The target is a pseudouridine synthase from the Bacteroidota/Chlorobiota group, possibly a single domain of it; enzymes of this family convert uridine in RNA to pseudouridine.

Target sequence: MRLNKFISNNGSIARRTAEEYIRQGRVTINNMTVTDPAFNIIENKDKVRVDGELVKTSRKKVYIVLNKPRKVISGVSDDKHRTTVTDLIKSKEKIFPVGRLDYDTSGLILLTNDGEFANRLMHPRYKVEKTYRVKLSKPIEEKHKLLIQKGVRLGRKVTAPAYISFINPKDKRYINITIHEGMNRQVRKVFESFGYFVDKLERIKYGYLTLRGLASGQWRHLEPKEIQSLTKICKPEEK

The binder is a 70-residue helical miniprotein.

Starting binder sequence: QSYSDEEDELWDMLEEIFYDYAEDGEINPELEARFLRRLSSTKNPKIVRQMTWYFSNFLDFVEEDERERQ

Backbone model:
């Protein structure tokens, strides 16, 4: 929808008045000033403000969990025609991924049109725990496990403490790793820094949320208690 | 192996802003300027809109965080 039409329709003002406000620099889209009245917006995706006040729409909030298959991108589109996570989901509302999983990484990804929810989950301050199932190219050595759990230098940053457990103690190629940060490709980079290749990587847990009952490529809406549980993690409370 | 090179680049910059803010409590103006400059040269409107959405949500969070600290 064009910006001037959106403001006019939802602000109860003439379209010409809306255009004047836009040209005067009084309108922001996602906190960015826009002076083109013909700028196209997406009603339930873009946050339009006039003089700092949100132009509200009555669109409902959507919260989706997808078990992302391998060879699907988390991005918005691809000029190489690769499948995106949003291509797998039927939703009336425009939704956005909460963070990203690599093309060849599978598992739990959240999608929403709730910006506050998305930002709280992605922001490193809240330290939302994620658990990955990892298949390594060779068994992990105890010394490397201990170093990874304490933190690893990757370029200028040291990774936060992590927890590693074995799915089967007799086969140390197969591990679960729990982290509360998620820099791009961090799990892969951590293991690669010790000479391991990550043959498979699957995110199996996000906060308390799991893939239970959700086959590869399937998606569902979050239940109210799941939304509440994830929101509670993002409170700055001790525990 | 990855998202589009352009989208991955913008995501990397945005994540750096997030982590730096979490450590310092203030937006690093050099990181912000670099992100905005790269975003302004982005021609794909879907990428621009999505990255602007994420950055706007972060700015809203920063505003609320600053209010809570006062």
């Amino acid at each position: 929808m064009r910006l001037n039409k959106f403001i006019s329709n939802n602000g109860s003002i003439a379209r010409r008045t809306a255009e004047e406000y836009i040209r005067q620099g009084r309108v922001t889209i996602n906190n960015m000033t826009v002076t083109d009245p013909a700028f196209n917006i997406i009603e339930n995706k873009d946050k339009v403000r006039v003089d700092g006040e949100l132009v509200k729409t009555s669109r409902k909030k959507v919260y989706i969990v997808l078990n992302k298959p391998r060879k699907v991108i988390s991005g918005v589109s691809d000029d190489k025609h690769r499948t995106t996570v949003t291509d797998l989901i039927k939703s009336k509302e425009k939704i956005f991924p909460v963070g990203r999983l690599d093309y060849d990484t599978s598992g739990l990804i959240l999608l929403t049109n709730d910006g506050e929810f998305a930002n709280r989950l992605m922001h490193p301050r809240y330290k939302v725990e994620k658990t990955y199932r990892v298949k390594l190219s060779k068994p992990i050595e105890e010394k490397h496990k201990l170093l990874i759990q304490k933190g690893v230098r990757l370029g200028r940053k040291v990774t936060a403490p992590a927890y590693i457990s074995f799915i089967n103690p007799k086969d140390k190629r197969y591990i679960n790793i729990t982290i509360h940060e998620g820099m791009n490709r961090q799990v892969r980079k951590v293991f690669e820094s010790f000479g391991y290749f990550v043959d498979k990587l699957e995110r199996i847990k996000y906060g308390y949320l799991t893939l239970r009952g959700l086959a590869s490529g399937q998606w569902r809406h979050l239940e109210p208690k799941e939304i509440q549980s994830l929101t509670k993690i993002c409170k700055p409370e001790e525990k | 192996q990855s998202y589009s090179d352009e989208e991955d680049e913008l995501w990397d910059m945005l994540e750096e802003i997030f982590y730096d803010y979490a450590e310092d409590g203030e937006i690093n103006p050099e990181l912000e300027a670099r992100f905005l400059r790269r975003l302004s040269s982005t021609k794909n409107p879907k990428i621009v809109r999505q990255m602007t959405w994420y950055f706007s949500n972060f700015l809203d969070f920063v505003e609320e965080d600053e209010r809570e600290r006062q």

Every structure and every binding effect below is a computed estimate, and only experiment could confirm it.

In the starting model, two binder helices carry most of the interface. Helix 1 lies along a target stretch rich in glycine and charge. Binder Y3 packs on S74, R100, L101 and D102, E7 reaches the backbone of V76, and D8, D12 and E15 all form salt bridges with target R100. W11 packs on G99, R100 and M122, while F18 and Y19 cover P124. Helix 3 supplies a second, more aromatic face: Q50, W53 and Y54 gather around target F96, F58 and F61 pack on H123, and D65 pairs with R125. Helix 2 contributes little direct contact. Each trial below is compared with the incumbent, the running best at that point.

Trial 1 is S56D, on helix 3. S56D is predicted to improve binding, and it becomes the incumbent. Serine 56 only grazes target N30. Aspartate hydrogen-bonds to S8 and to the backbone of R15, and packs on A14 and R15. Nearby, D60 gains a salt bridge with R15, and E63 gains one with R2. A likely reason is charge: a carboxylate suits a patch of the target that holds several arginines.

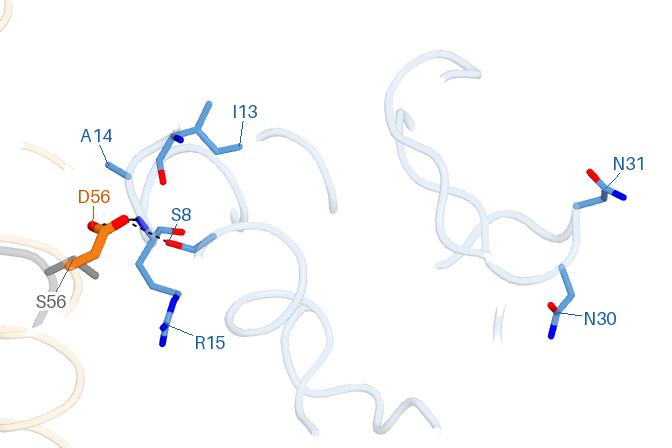
Close-up of S56D with target residues S8, I13, A14, R15, N30 and N31; the old side chain is gray, the new one orange and the target blue. Throughout, dashed lines are the polar contacts of just the one model drawn; only those that persist from model to model count as bonds in the text.

Trial 2 is D65Q, near the end of helix 3. Following D65Q, the target is predicted to be bound about as well as by the incumbent, which stays in place. Aspartate 65 forms a salt bridge with target R125; glutamine replaces it with a hydrogen bond to the same arginine. Binder R67 also loses an unfavorable closeness to target R2. Perhaps a polar partner for R125 is enough here, even without the charge.

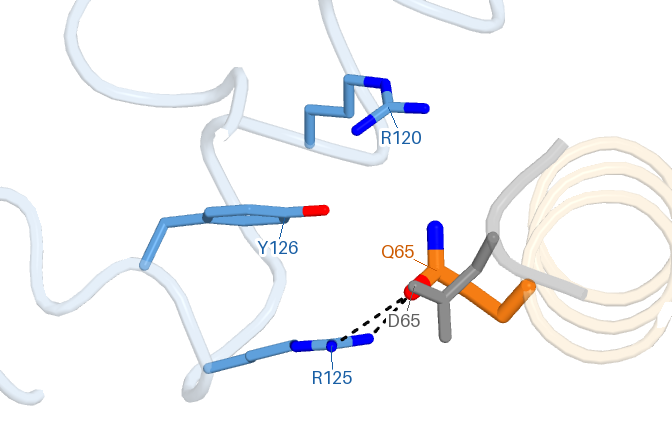
Close-up of D65Q with target residues R120, R125 and Y126.

Trial 3 pairs R49V with Y54F, both on helix 3. The pair is expected to weaken binding, so the incumbent stays. Arginine 49 packs on target K94, whereas valine makes only slight contact with K94 and F96. Phenylalanine 54 still packs on F96 and M122 but, having no hydroxyl, loses tyrosine's hydrogen bond to the backbone of P97. W11 also loses its packing on G99. The likely cost is a shorter side chain at 49 and a missing polar group at 54, though the trial cannot say which matters more.

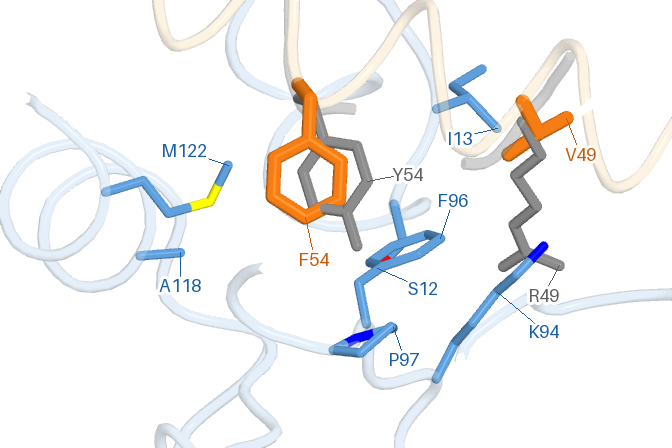
Close-up of Y54F and R49V with target residues S12, I13, K94, F96, P97, A118 and M122.

Trial 4 pairs Q50F with W53R, again on helix 3. If both are applied to the binder, predicted binding goes down by a large margin, and the incumbent stays. Glutamine 50 packs on V76 and F96, and tryptophan 53 packs on F96, N113, D114, G115 and A118. With the substitutions, the model no longer settles on a trustworthy placement, so there are no new contacts to interpret. Replacing a broad aromatic ring with a charged chain at 53 is a plausible cause, but the effect of Q50F is not separated from it.

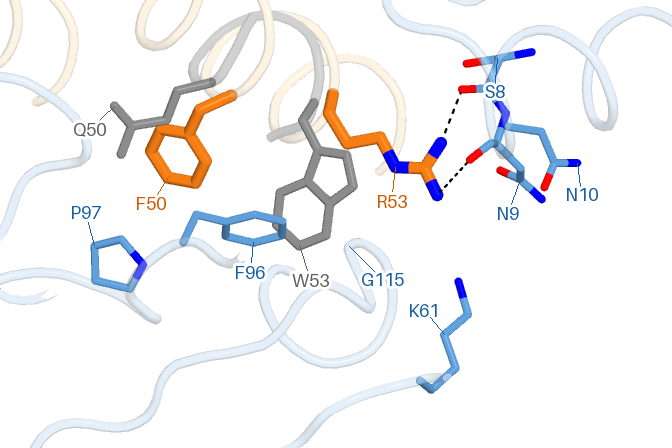
Close-up of W53R and Q50F with target residues S8, N9, N10, K61, F96, P97 and G115.

Trial 5 pairs E7K on helix 1 with E32A on helix 2. Together they are predicted to weaken binding severely, and the incumbent stays. Glutamate 7 sits close to G75, V76 and S77 with only light contact; glutamate 32 forms a salt bridge with target R16. Once more the modelled complex has no reliable placement, and the new side chains cannot be read. Both substitutions remove negative charge from a binder that faces many basic residues, which may be the problem. Neither can be blamed alone.

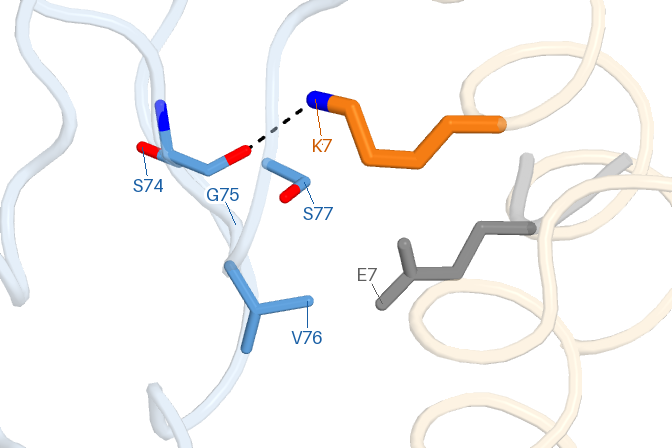
Close-up of E7K with target residues S74, G75, V76 and S77.

Trial 6 pairs W11F on helix 1 with Q50M on helix 3. Following the two substitutions, the target is predicted to be bound better than by the incumbent, and the pair is carried forward. Phenylalanine 11 keeps tryptophan's packing on G99, R100 and M122. Methionine 50 keeps V76 and F96 and adds P97. R49 now packs on F96, while Y54 loses its packing there and F61 loses N119. These small exchanges do not clearly explain the gain, and the two substitutions are not tested apart.

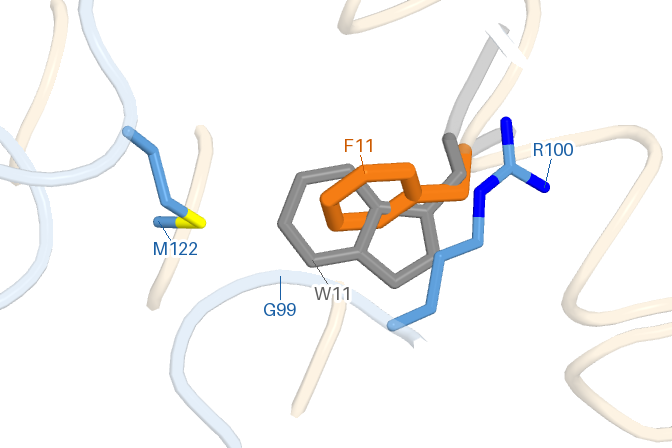
Close-up of W11F with target residues G99, R100 and M122.

Trial 7 is F58L, on helix 3. F58L is expected to weaken binding greatly, so the incumbent stays. Phenylalanine 58 packs on target H123; leucine loses that and only brushes N119, although neighboring N57 picks up packing on N119. Leucine is smaller and lacks an aromatic ring, which probably makes it a poorer partner for the histidine. One lost contact still seems a thin explanation for so large a drop.

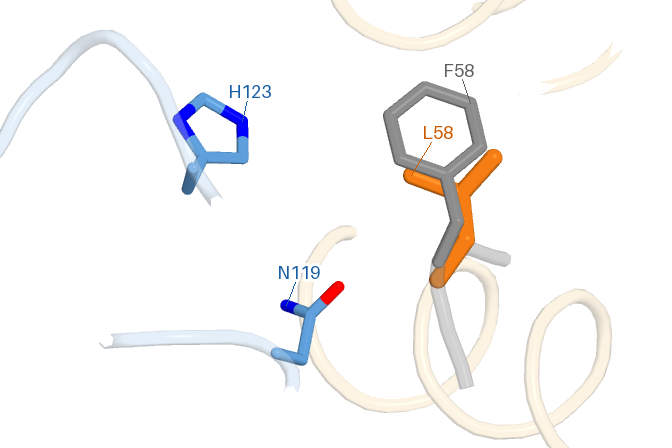
Close-up of F58L with target residues N119 and H123.

Trial 8 is Y3Q, at the start of helix 1. If Y3Q is applied to the binder, predicted binding stays about flat, and the incumbent is unchanged. Tyrosine 3 packs on S74, G75 and R100 and hydrogen-bonds to the backbone of G99. Glutamine packs on I73 and S74 and hydrogen-bonds to the backbone of S74 instead. Some packing elsewhere is lost: Y19 on M183, M50 on P97 and D60 on R15. One polar contact replacing another may account for the even result.

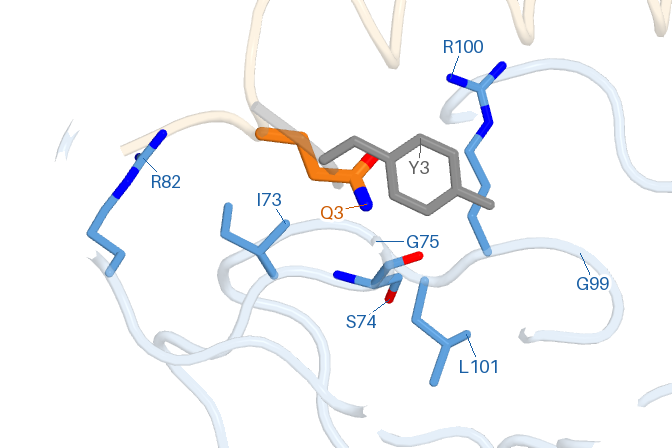
Close-up of Y3Q with target residues I73, S74, G75, R82, G99, R100 and L101.

Trial 9 is F61E, on helix 3. F61E is predicted to have about no effect on binding, and the incumbent stays. Phenylalanine 61 packs on H123 and Y126. Glutamate gives up H123 but forms salt bridges with R120 and R125, hydrogen-bonds to Y126 and packs on R125 and Y126. The new charge pairs probably offset the lost aromatic packing.

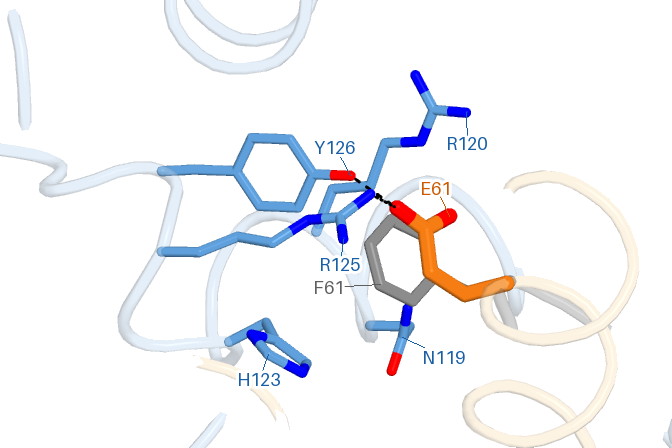
Close-up of F61E with target residues N119, R120, H123, R125 and Y126.

Trial 10 is E15M, on helix 1. Following E15M, the target is predicted to be bound worse than by the incumbent, which stays. Glutamate 15 forms a salt bridge with R100; methionine makes only slight contact with M122. D12 gains packing on N184, but Q1 loses a backbone-to-backbone hydrogen bond with Y103, S2 its hydrogen bond to D102, and Y3 its packing on S74. The simplest inference is that an uncharged side chain cannot replace the pairing with arginine.

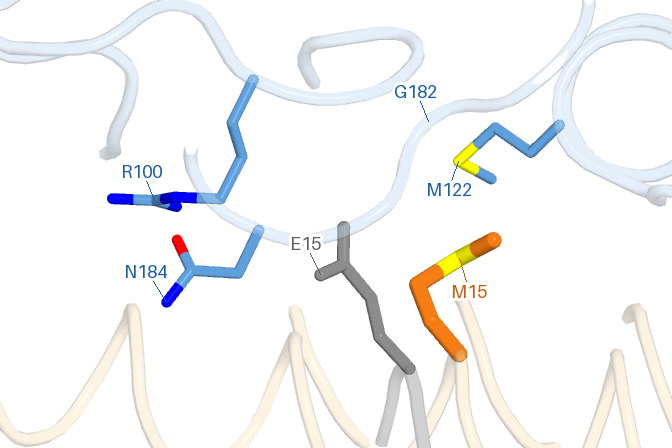
Close-up of E15M with target residues R100, M122, G182 and N184.

Trial 11 pairs R49K with F61W, both on helix 3. The pair is expected to leave binding about as it is, so the incumbent stays. Arginine 49 packs on K94 and F96 despite sharing K94's positive charge; lysine keeps only F96. Tryptophan 61 packs on R120, H123, R125 and Y126 and hydrogen-bonds to Y126, a wider reach than phenylalanine has. That extra surface brings no predicted gain, and the contacts do not show why.

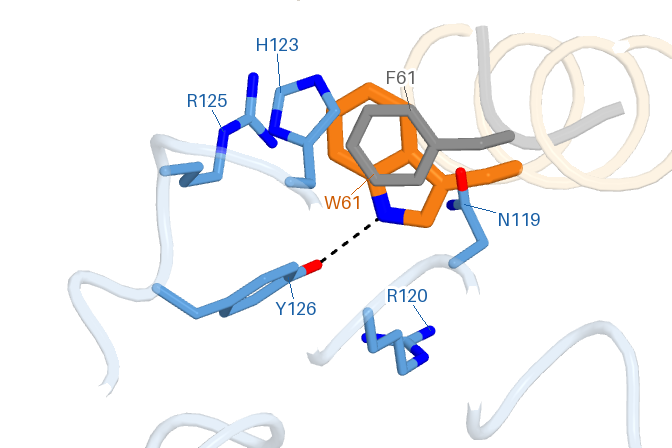
Close-up of F61W with target residues N119, R120, H123, R125 and Y126.

Trial 12 pairs Q1N, in the loop before helix 1, with R49N on helix 3. If both are applied to the binder, binding is predicted to stay about flat, and the incumbent holds. Glutamine 1 hydrogen-bonds to target R82 and, through its backbone, to the backbone of Y103. Asparagine, one carbon shorter, keeps only the backbone link. Asparagine 49 has little contact with K94 or F96, and D60 loses packing on R15. These losses seem to cost little, perhaps because they lie at weakly held positions.

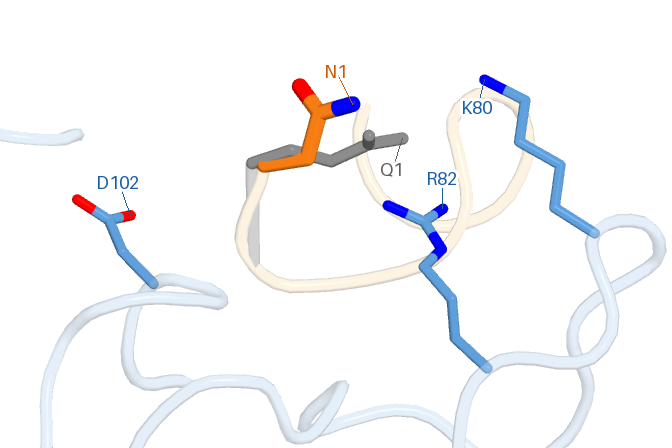
Close-up of Q1N with target residues K80, R82 and D102.

Trial 13 pairs R49I with Y54W, both on helix 3. Together they are predicted to have about no effect on binding, and the incumbent stays. Isoleucine 49 still packs on F96. Tryptophan 54 loses tyrosine's hydrogen bond to the backbone of P97 but packs on V98, A118 and M122, where tyrosine packs on M122 alone. F61 gains R120, while F58 loses H123 and D60 loses R15. The larger aromatic surface at 54 may make up for the lost hydrogen bond.

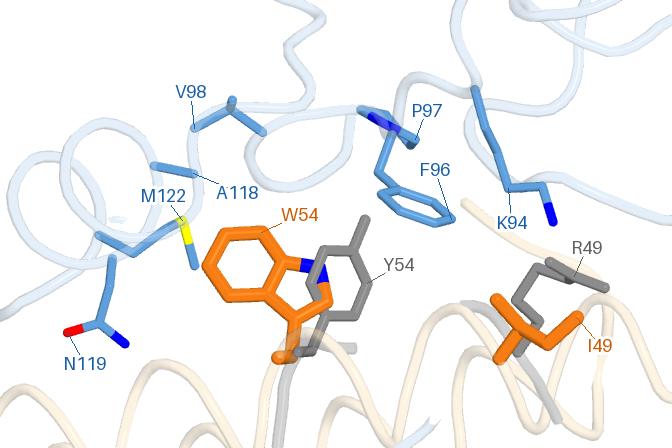
Close-up of Y54W and R49I with target residues K94, F96, P97, V98, A118, N119 and M122.

Trial 14 pairs Y3Q on helix 1 with F61I on helix 3. Following the two substitutions, the target is predicted to be bound worse than by the incumbent, which stays. Glutamine 3 now hydrogen-bonds to S77, and its backbone does so to D79. Isoleucine 61 packs on N119 and H123 but loses Y126. Q1, S2 and M50 lose their contacts with Y103, D102 and P97. Since Y3Q alone came out about even in trial 8, suspicion falls on F61I, whose side chain is neither aromatic nor charged; F61I alone is untested.

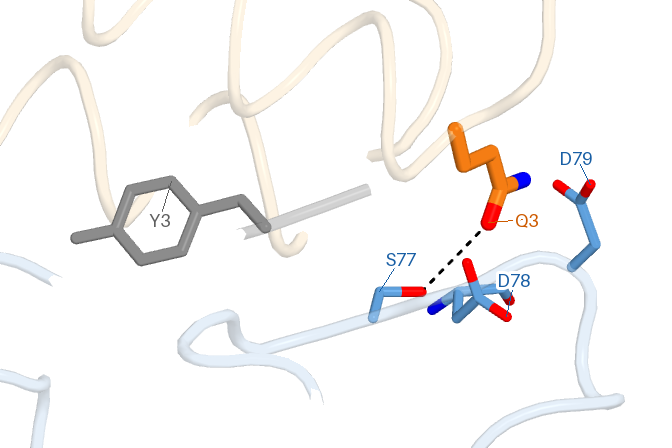
Close-up of Y3Q, the old binder laid onto the new pose, with target residues S77, D78 and D79.

Trial 15 pairs Y3D on helix 1 with T52S on helix 3. The pair is expected to improve binding, and it becomes the incumbent. Aspartate 3 hydrogen-bonds to S77 and to the backbone of D79, its own backbone also bonds to D79, and it packs on S77, D78 and D79. Threonine 52 has no steady target contact; serine packs on A14. S4 gains a hydrogen bond to R82, E7 one to the backbone of S77, and D8's backbone one to R100. The contacts of Q1, S2 and M50 with Y103, D102 and P97 disappear. A small polar side chain probably suits this loop, despite the like charge of D79, but T52S may share in the gain.

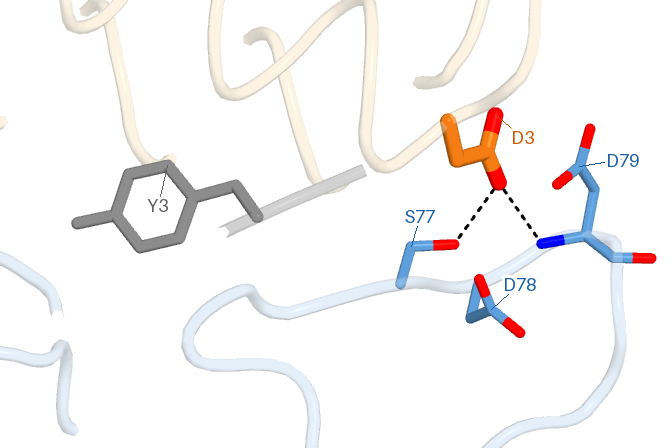
Close-up of Y3D, the old binder laid onto the new pose, with target residues S77, D78 and D79.

The overall best is therefore the design from trial 15, which carries S56D, W11F, Q50M, Y3D and T52S. It is predicted to bind far better than the starting design.

Final binder sequence: QSDSDEEDELFDMLEEIFYDYAEDGEINPELEARFLRRLSSTKNPKIVRMMSWYFDNFLDFVEEDERERQ

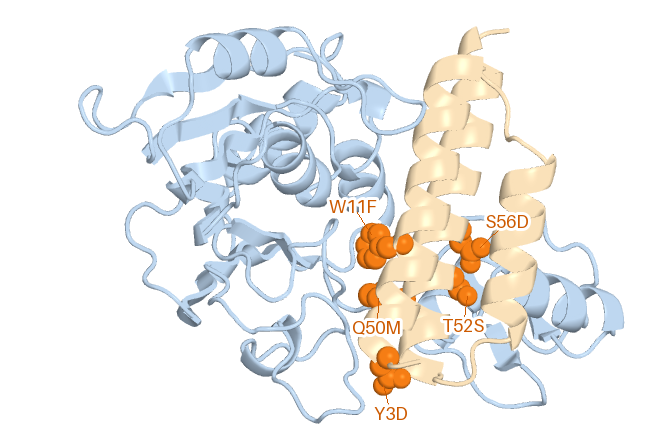
The whole final complex, target pale blue and binder pale orange, with the side chains that differ from the start as orange spheres.

Taken together, the predictions favor a binder that sets acidic side chains against the target's basic residues and aromatic ones against its F96 and H123 surfaces. On helix 1, D8, D12 and E15 answer R100, and methionine at 15 is disfavored. On helix 3, D56 is the clearest single gain, beside S8 and R15, while D60 and E63 pair with K5, R15 and R2. Position 65 needs a polar partner for R125, charged or not.

Position 58 favors phenylalanine over leucine. Position 54 accepts tyrosine or, alongside R49I, tryptophan; phenylalanine fared worse, but only together with R49V. Position 61 tolerates phenylalanine, glutamate and, alongside R49K, tryptophan, with isoleucine doubtful. Position 11 accepts phenylalanine and position 50 methionine, as a pair. Position 49 is forgiving: lysine, asparagine and isoleucine all appear in trials that came out about even. Position 3 takes a polar side chain, with aspartate favored alongside T52S.

The combinations to avoid are Q50F with W53R and E7K with E32A. They warn against putting positive charge at 53 or 7, though neither pair shows which of its members does the harm.